Fitting a nanobody to a charged helical surface

How does a protein grip a surface where positive charges, negative charges and greasy patches sit side by side? Charged groups need suitable partners if they are to give up their water, while hydrocarbon needs a close fit. That is the problem at this largely helical site on the RNA polymerase sigma-70 region 4 domain-containing protein from Solibaculum mannosilyticum.

Target sequence: MTAKEYLSRYLVAKREIDILLDQRQQLWEMMTKVTPTLQADRVQGGKPGKTEEIRAMYSDLENEIFERYKKMADLMLEVKHAIYGVQNDAQRRVLEYRYINGMTFEKIAVKTDYSWRQVCRIHGKALQKIKMS

Starting nanobody, 123 residues: QVQLQESGGGLVQAGGSLRLSCTASGRTFLIYTMGWFRQAPGKEREFVATVGTRGDNIDYADSVKGRFTISRDNAKNTVYLQMNSLKPEDTAVYYCAADLDDTGRIVELYIYWGQGTQVTVSS

In silico complex, binder last:
Amino acid sequence: MTAKEYLSRYLVAKREIDILLDQRQQLWEMMTKVTPTLQADRVQGGKPGKTEEIRAMYSDLENEIFERYKKMADLMLEVKHAIYGVQNDAQRRVLEYRYINGMTFEKIAVKTDYSWRQVCRIHGKALQKIKMS
Amino acid sequence: QVQLQESGGGLVQAGGSLRLSCTASGRTFLIYTMGWFRQAPGKEREFVATVGTRGDNIDYADSVKGRFTISRDNAKNTVYLQMNSLKPEDTAVYYCAADLDDTGRIVELYIYWGQGTQVTVSS
């Protein structure tokens, strides 16, 4: 496992949860309807199986999201610990912006007032300083 | 932990076409920017093309612009490289790569890599 792959574990988990949150929102809208005919599908269909199936999917998704948040919290602490071991302030800051705050390199360049090439160079040097475990 | 597998390489005559595919497994494909890189014998790995998570933010190396087209099919977890008007200079091992950022051209920024597929263009 490369240092970049190791540090990316928190950001990957966070983005995967974002996808699940979008799916949960879609299921919520199906269950509640936001139109003037809100709940009309539940009333017209009268089919507890269809409505109950959607509710079961929502509940299952909530449980999966909860378990993934727990794992994400552990990953954040591991990744932050590795980043805070980097002594150089600029290197540590670039890693934190990238792998904790989830900023793109272009946003990091703006935030730090570095060129994007400088951010890439600092990032590459910072990765060499990461101690994994 | 995404695994990338390239396919579609082979031998083709100059002026011909090939379509490379890269299928992702493991982690959610939708979160990754996907790229193609290539490495000819005795040369450094170089950027070919990149496409963002939604099929946007497309960029090409100058040497392939107008001849190659990158695309992705998120339902199939696959990124494609359509290579037209192939030249002997396009001969290389082609690598698929994935990253979390629209970094584009810098090989060192890509997180996951495939094993590569050989493309040989005869004159």
């Amino acid at each position: 496992m490369t240092a970049k792959e190791y540090l990316s574990r928190y950001l990957v988990a966070k983005r995967e949860i974002d996808i699940l949150l979008d799916q949960r929102q879609q299921l919520w809208e199906m269950m509640t309807k936001v139109t003037p005919t809100l709940q009309a599908d539940r009333v017209q269909g009268g089919k507890p199986g269809k409505t109950e199936e959607i509710r079961a999917m929502y509940s299952d998704l909530e449980n999966e999201i909860f378990e993934r948040y727990k794992k994400m919290a552990d990953l954040m602490l591991e990744v932050k610990h590795a980043i805070y071991g980097v002594q150089n302030d600029a290197q540590r800051r670039v890693l934190e912006y990238r792998y904790i705050n989830g900023m793109t390199f272009e946003k990091i360049a703006v935030k730090t007032d570095y060129s994007w090439r400088q951010v890439c160079r600092i990032h590459g040097k910072a990765l060499q300083k990461i101690k994994m475990s | 932990q995404v695994q990338l597998q390239e396919s579609g390489g082979g031998l083709v005559q100059a002026g011909g076409s090939l379509r490379l595919s890269c299928t992702a497994s493991g982690r959610t494909f939708l979160i990754y920017t996907m790229g193609w890189f290539r490495q000819a014998p005795g040369k450094e790995r170089e950027f070919v093309a990149t496409v963002g998570t939604r099929g946007d933010n497309i960029d090409y190396a100058d040497s392939v612009k107008g001849r190659f087209t990158i695309s992705r099919d998120n339902a199939k977890n696959t990124v494609y490289l359509q290579m037209n008007s192939l030249k002997p200079e396009d001969t290389a091992v082609y690598y698929c790569a994935a990253d979390l950022d629209d970094t584009g051209r810098i090989v060192e920024l890509y997180i996951y890599w495939g094993q590569g597929t050989q493309v040989t263009v005869s004159s």

Numbering runs sequentially along each chain, with no antibody scheme. All structures and effects here are computed by a prediction model, and real binding may differ. Each variant is made from the running best and compared with it, and substitutions are always in the binder.

Briefly, what does D102N do to binding? Prediction: it improves it. Neither aspartate nor asparagine at this CDR3 position touches the target steadily, so the contacts do not explain the gain. Trading a charge for a neutral amide may affect the loop indirectly. D102N joins the running best.

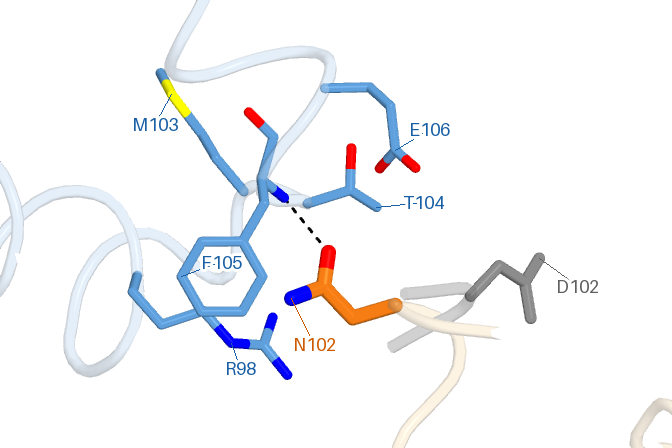
D102N beside target Arg98, Thr104 and Phe105, with the old side chain gray, the new one orange and the target's residues blue. Dashes in these pictures mark polar contacts in a single prediction; the discussion ignores those that don't recur across predictions.

How does T53A/N102D compare with the running best? Prediction: binding is likely much impaired. The model cannot place this variant with confidence, although neither binder Thr53, in CDR2, nor Asn102 had a steady contact to lose. N102D undoes the previous gain, but the share of T53A is unknown.

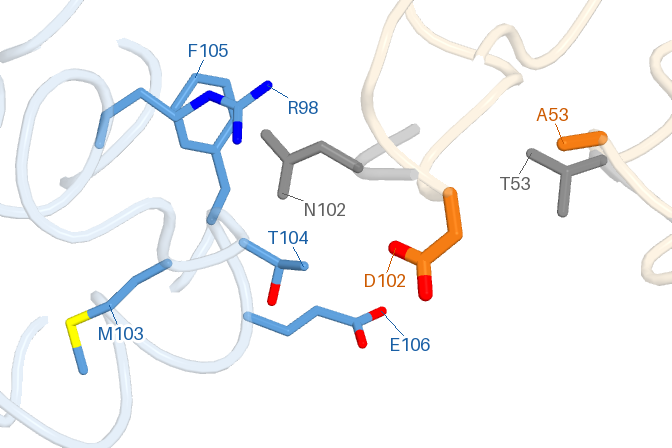
T53A/N102D, with target Arg98, Thr104 and Phe105.

A colleague thinks L30I/E108L binds more poorly than the running best. Is that so? Prediction: yes, far more poorly. Binder Leu30, in CDR1, rests against target Ile19, and the backbone of Glu108, in CDR3, hydrogen bonds to target Lys4. The variant has no dependable pose. Altered branching at 30 or the loss of a polar side chain at 108 could be responsible.

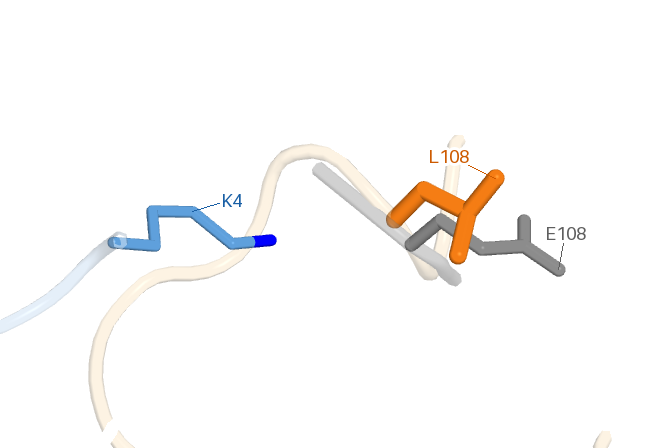
E108L, with target Lys4.

Stronger or weaker: which word fits R27Q/E108Q? Prediction: weaker. Binder Arg27, in CDR1, forms a salt bridge with target Glu16 while lying near the like charge of target Arg68. Glutamine only grazes Val12 and Glu16. At 108 the backbone bond to target Lys4 survives. Two charges disappear together, so neither substitution can take the blame alone.

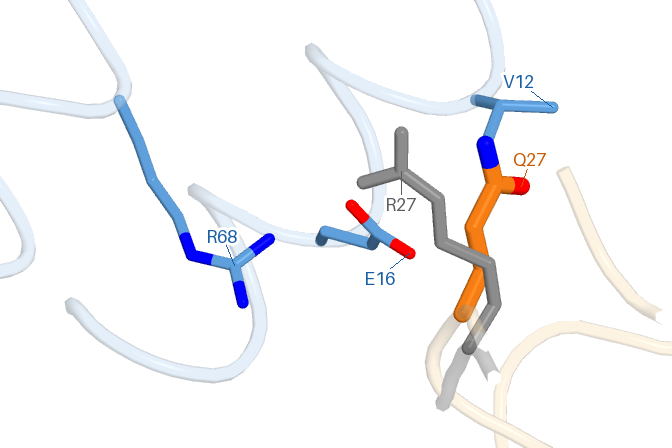
R27Q, with target Val12, Glu16 and Arg68.

What happens to binding with L100F/N102D? Prediction: it is severely impaired. Binder Leu100, in CDR3, nestles against target Leu11, Val12 and Arg15, and no convincing pose remains after the change. A rigid ring may fit poorly there, but the return to Asp102 clouds that inference.

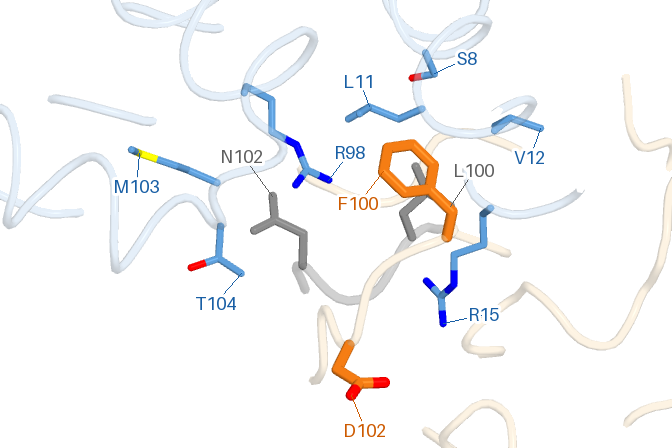
L100F/N102D, with target Leu11, Val12, Arg15 and Arg98.

What is the expected outcome of Y32K? Prediction: binding likely falls far below the running best. Binder Tyr32, in CDR1, only brushes target Val12, yet with lysine the model finds no reliable arrangement. The ring may support the binder's loops, or a positive charge may be unwelcome near target Arg15.

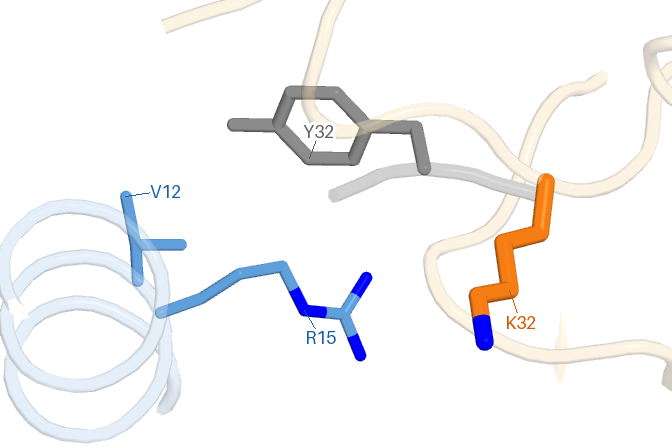
Y32K, with target Val12 and Arg15.

Would my colleague be right to expect poorer binding from N102S? Prediction: yes, it binds more weakly. Serine, like asparagine, makes no steady contact, but neighboring binder Asp101 loses a salt bridge to target Arg15. With both aspartate and serine faring worse, asparagine seems to offer more than neutrality, perhaps helping to position the loop.

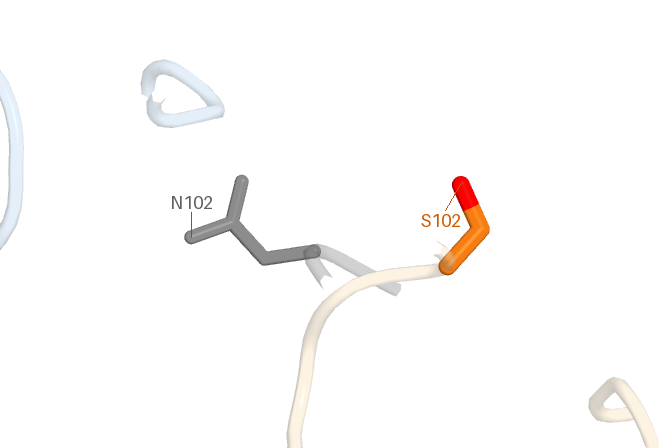
N102S, with the old binder laid onto the new pose and no target residue near enough to draw.

Is I31Q stronger or weaker? Prediction: much weaker. Binder Ile31, in CDR1, lies against target Val12, Arg15 and Ile19, and glutamine leaves the pose uncertain. Those residues offer a patch of hydrocarbon, presumably including the arginine's stem, where a polar amide would be a poor replacement.

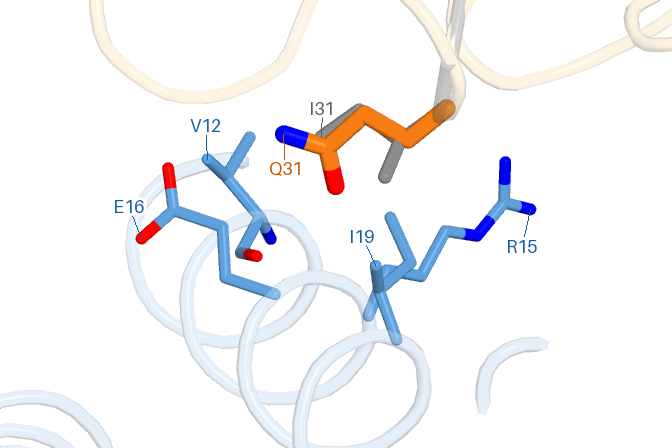
I31Q, with target Val12, Arg15, Glu16 and Ile19.

In short, how does R27N affect binding? Prediction: it improves it. The binder gives up its salt bridge to target Glu16, and asparagine makes no steady contact in its place. Relief from repulsion by target Arg68 may outweigh that loss. Glutamine also removed the charge, but came with E108Q, which could have masked a benefit. R27N is carried forward.

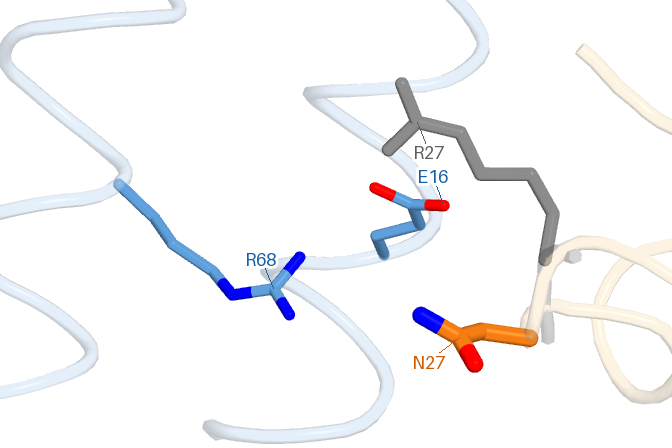
R27N, with target Glu16 and Arg68.

Where does Y110L/Y112F stand against the running best? Prediction: likely far behind. In CDR3, the backbone of binder Tyr110 hydrogen bonds to target Lys4, and Tyr112 leans on target Glu5. The variant cannot be placed confidently. Losing a ring at 110 is chemically more drastic than losing a hydroxyl at 112, but this pair cannot separate them.

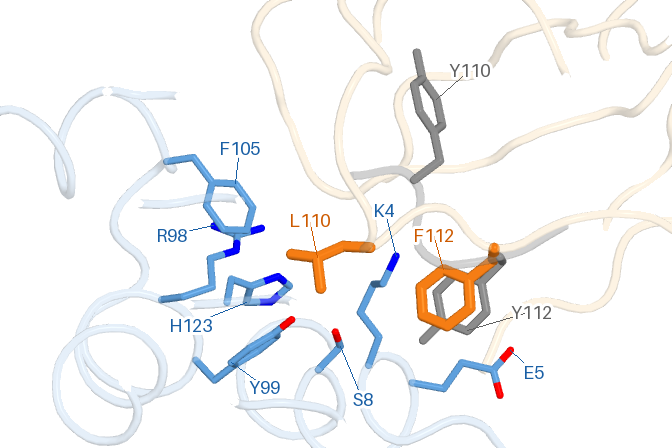
Y110L/Y112F laid onto the earlier design's pose, with target Lys4, Glu5 and Ser8.

Is it true that D101G binds more poorly? Prediction: yes, it does. Binder Asp101 forms salt bridges with target Arg15 and Arg98 and touches Thr104, whereas glycine keeps no steady contact. Binder Asp99 picks up a bridge to Arg98, but Leu100 loses touch with Arg15. A carboxylate serving both arginines appears hard to replace.

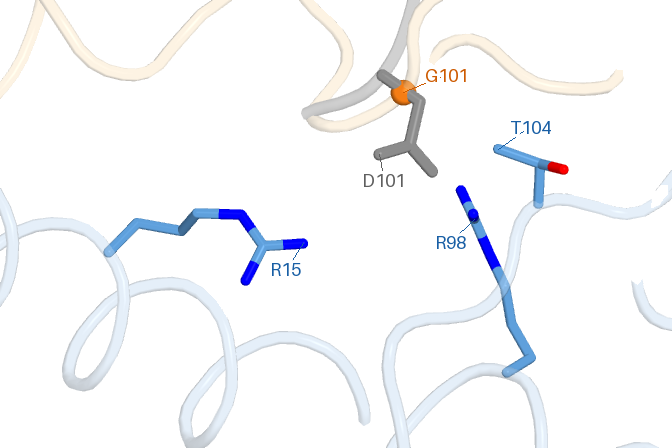
D101G, with target Arg15, Arg98 and Thr104.

Which describes D101G/Y112R, stronger or weaker? Prediction: weaker by a wide margin. Binder Asp101 and its salt bridges go again, along with the ring resting on target Glu5, and now no trustworthy pose emerges. D101G alone was milder, so Arg112 seems to add harm despite the nearby glutamate.

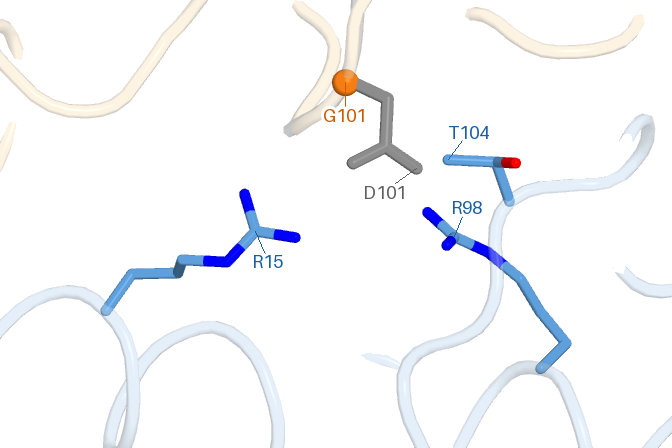
D101G in the variant laid onto the earlier design's pose, with target Arg15, Arg98 and Thr104.

Briefly, what does L109W/Y112F do to binding? Prediction: it improves it. In CDR3, binder Leu109 touches only target Phe105, while tryptophan also reaches Glu106 and Cys120. Phe112 keeps the contact with target Glu5, and binder Asp99 gains a salt bridge to target Arg98. The broader ring at 109 is a plausible cause, though it is not tested alone. Phe112 is tolerated here, which casts suspicion on Y110L in the earlier pair. Both L109W and Y112F are kept.

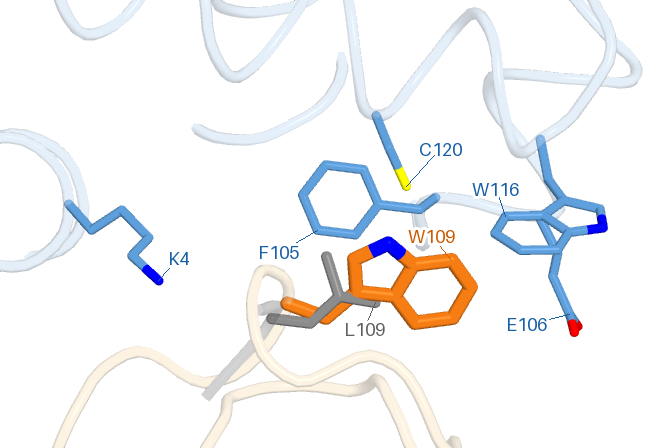
L109W, with target Phe105, Glu106, Trp116 and Cys120.

What should we expect from I111H? Prediction: binding is likely much impaired. Binder Ile111, in CDR3, fits against target Lys4, Glu5 and Ser8, but histidine retains only Lys4. The backbone bonds from binder Glu108 and Tyr110 to Lys4 vanish, as does a hydrogen bond that Asn27 by now makes to target Glu16. New contacts from binder Gln1, Thr28 and Leu30 apparently do not compensate. The ring may push this stretch of loop out of position.

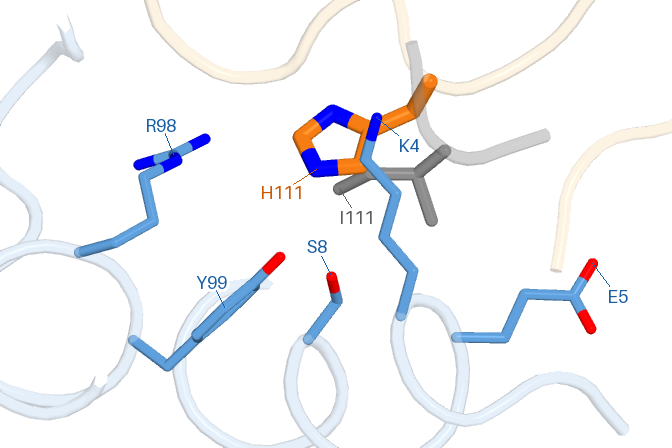
I111H, with target Lys4, Glu5 and Ser8.

My colleague suspects that Y110S binds more poorly. Does it? Prediction: yes, markedly so. Serine keeps the backbone bond to target Lys4, but contacts fail elsewhere: binder Asn27 with target Glu16, Asp101 with target Arg98, and Ile111 with target Ser8. The tyrosine ring may brace the binding loop, which would also fit the result with leucine.

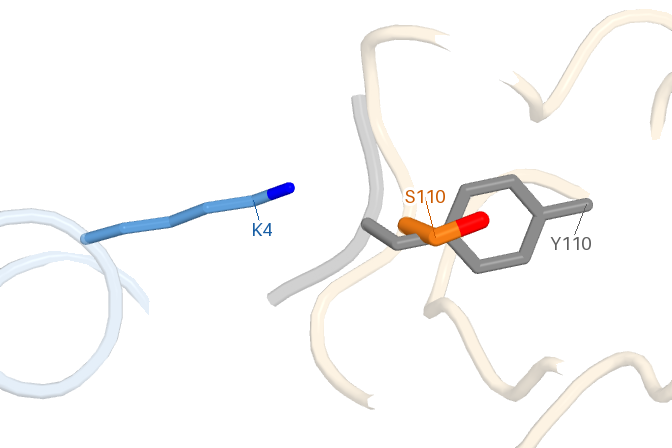
Y110S, with target Lys4.

Stronger or weaker for I106P/I111T? Prediction: stronger. In CDR3, proline takes over isoleucine's contact with target Trp116. Threonine at 111 holds on to target Lys4 and Glu5 but lets go of Ser8, and binder Asp101 now also packs against target Arg98. Proline may stiffen the loop, while threonine preserves isoleucine's branched shape as histidine did not. The credit cannot be divided, and both are kept.

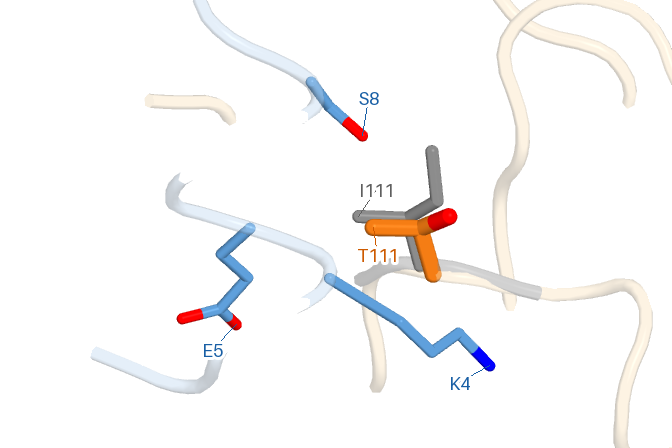
I111T, with target Lys4, Glu5 and Ser8.

That variant is the overall best. It carries R27N/D102N/I106P/L109W/I111T/Y112F, has a confidently modelled interface, and is predicted to bind far better than the starting nanobody.

Final sequence: QVQLQESGGGLVQAGGSLRLSCTASGNTFLIYTMGWFRQAPGKEREFVATVGTRGDNIDYADSVKGRFTISRDNAKNTVYLQMNSLKPEDTAVYYCAADLDNTGRPVEWYTFWGQGTQVTVSS

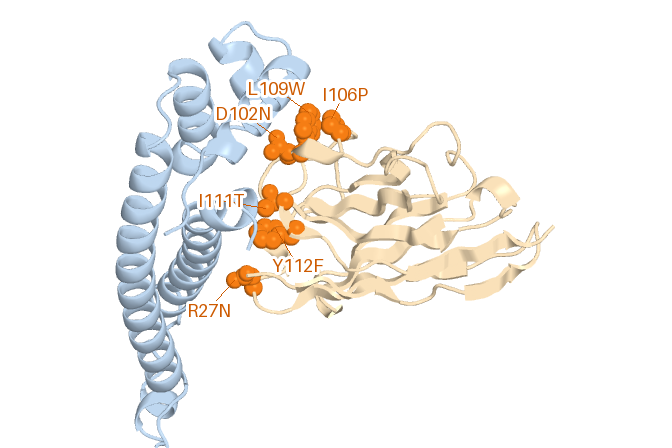
The whole final complex, with the target pale blue, the binder pale orange and side chains that differ from the start as orange spheres.

So what does this target want? The predictions favor hydrocarbon from binder Ile31 and Leu100 over the patch formed by target Leu11, Val12 and Ile19. Beside it they favor carboxylates, with binder Asp101 engaging target Arg15 and Arg98, and Asp99 also meeting Arg98. Asparagine is preferred at binder positions 27 and 102: in the final model, the first hydrogen bonds to target Glu16 and the second to the backbone of target Phe105.

Further along CDR3, the favored combination sets Pro106 and Trp109 against target Trp116, with the tryptophan also covering Phe105 and Glu106. The backbone at binder positions 108 and 110 holds target Lys4, while a compact branched residue at 111 and an aromatic ring at 112 meet target Glu5.

The predictions argue against glutamine at binder position 31, glycine at 101, aspartate or serine at 102, histidine at 111, and positive charge at 27, 32 or 112. They also favor keeping binder Tyr32 and Tyr110, whose rings appear to matter more than their direct contacts suggest.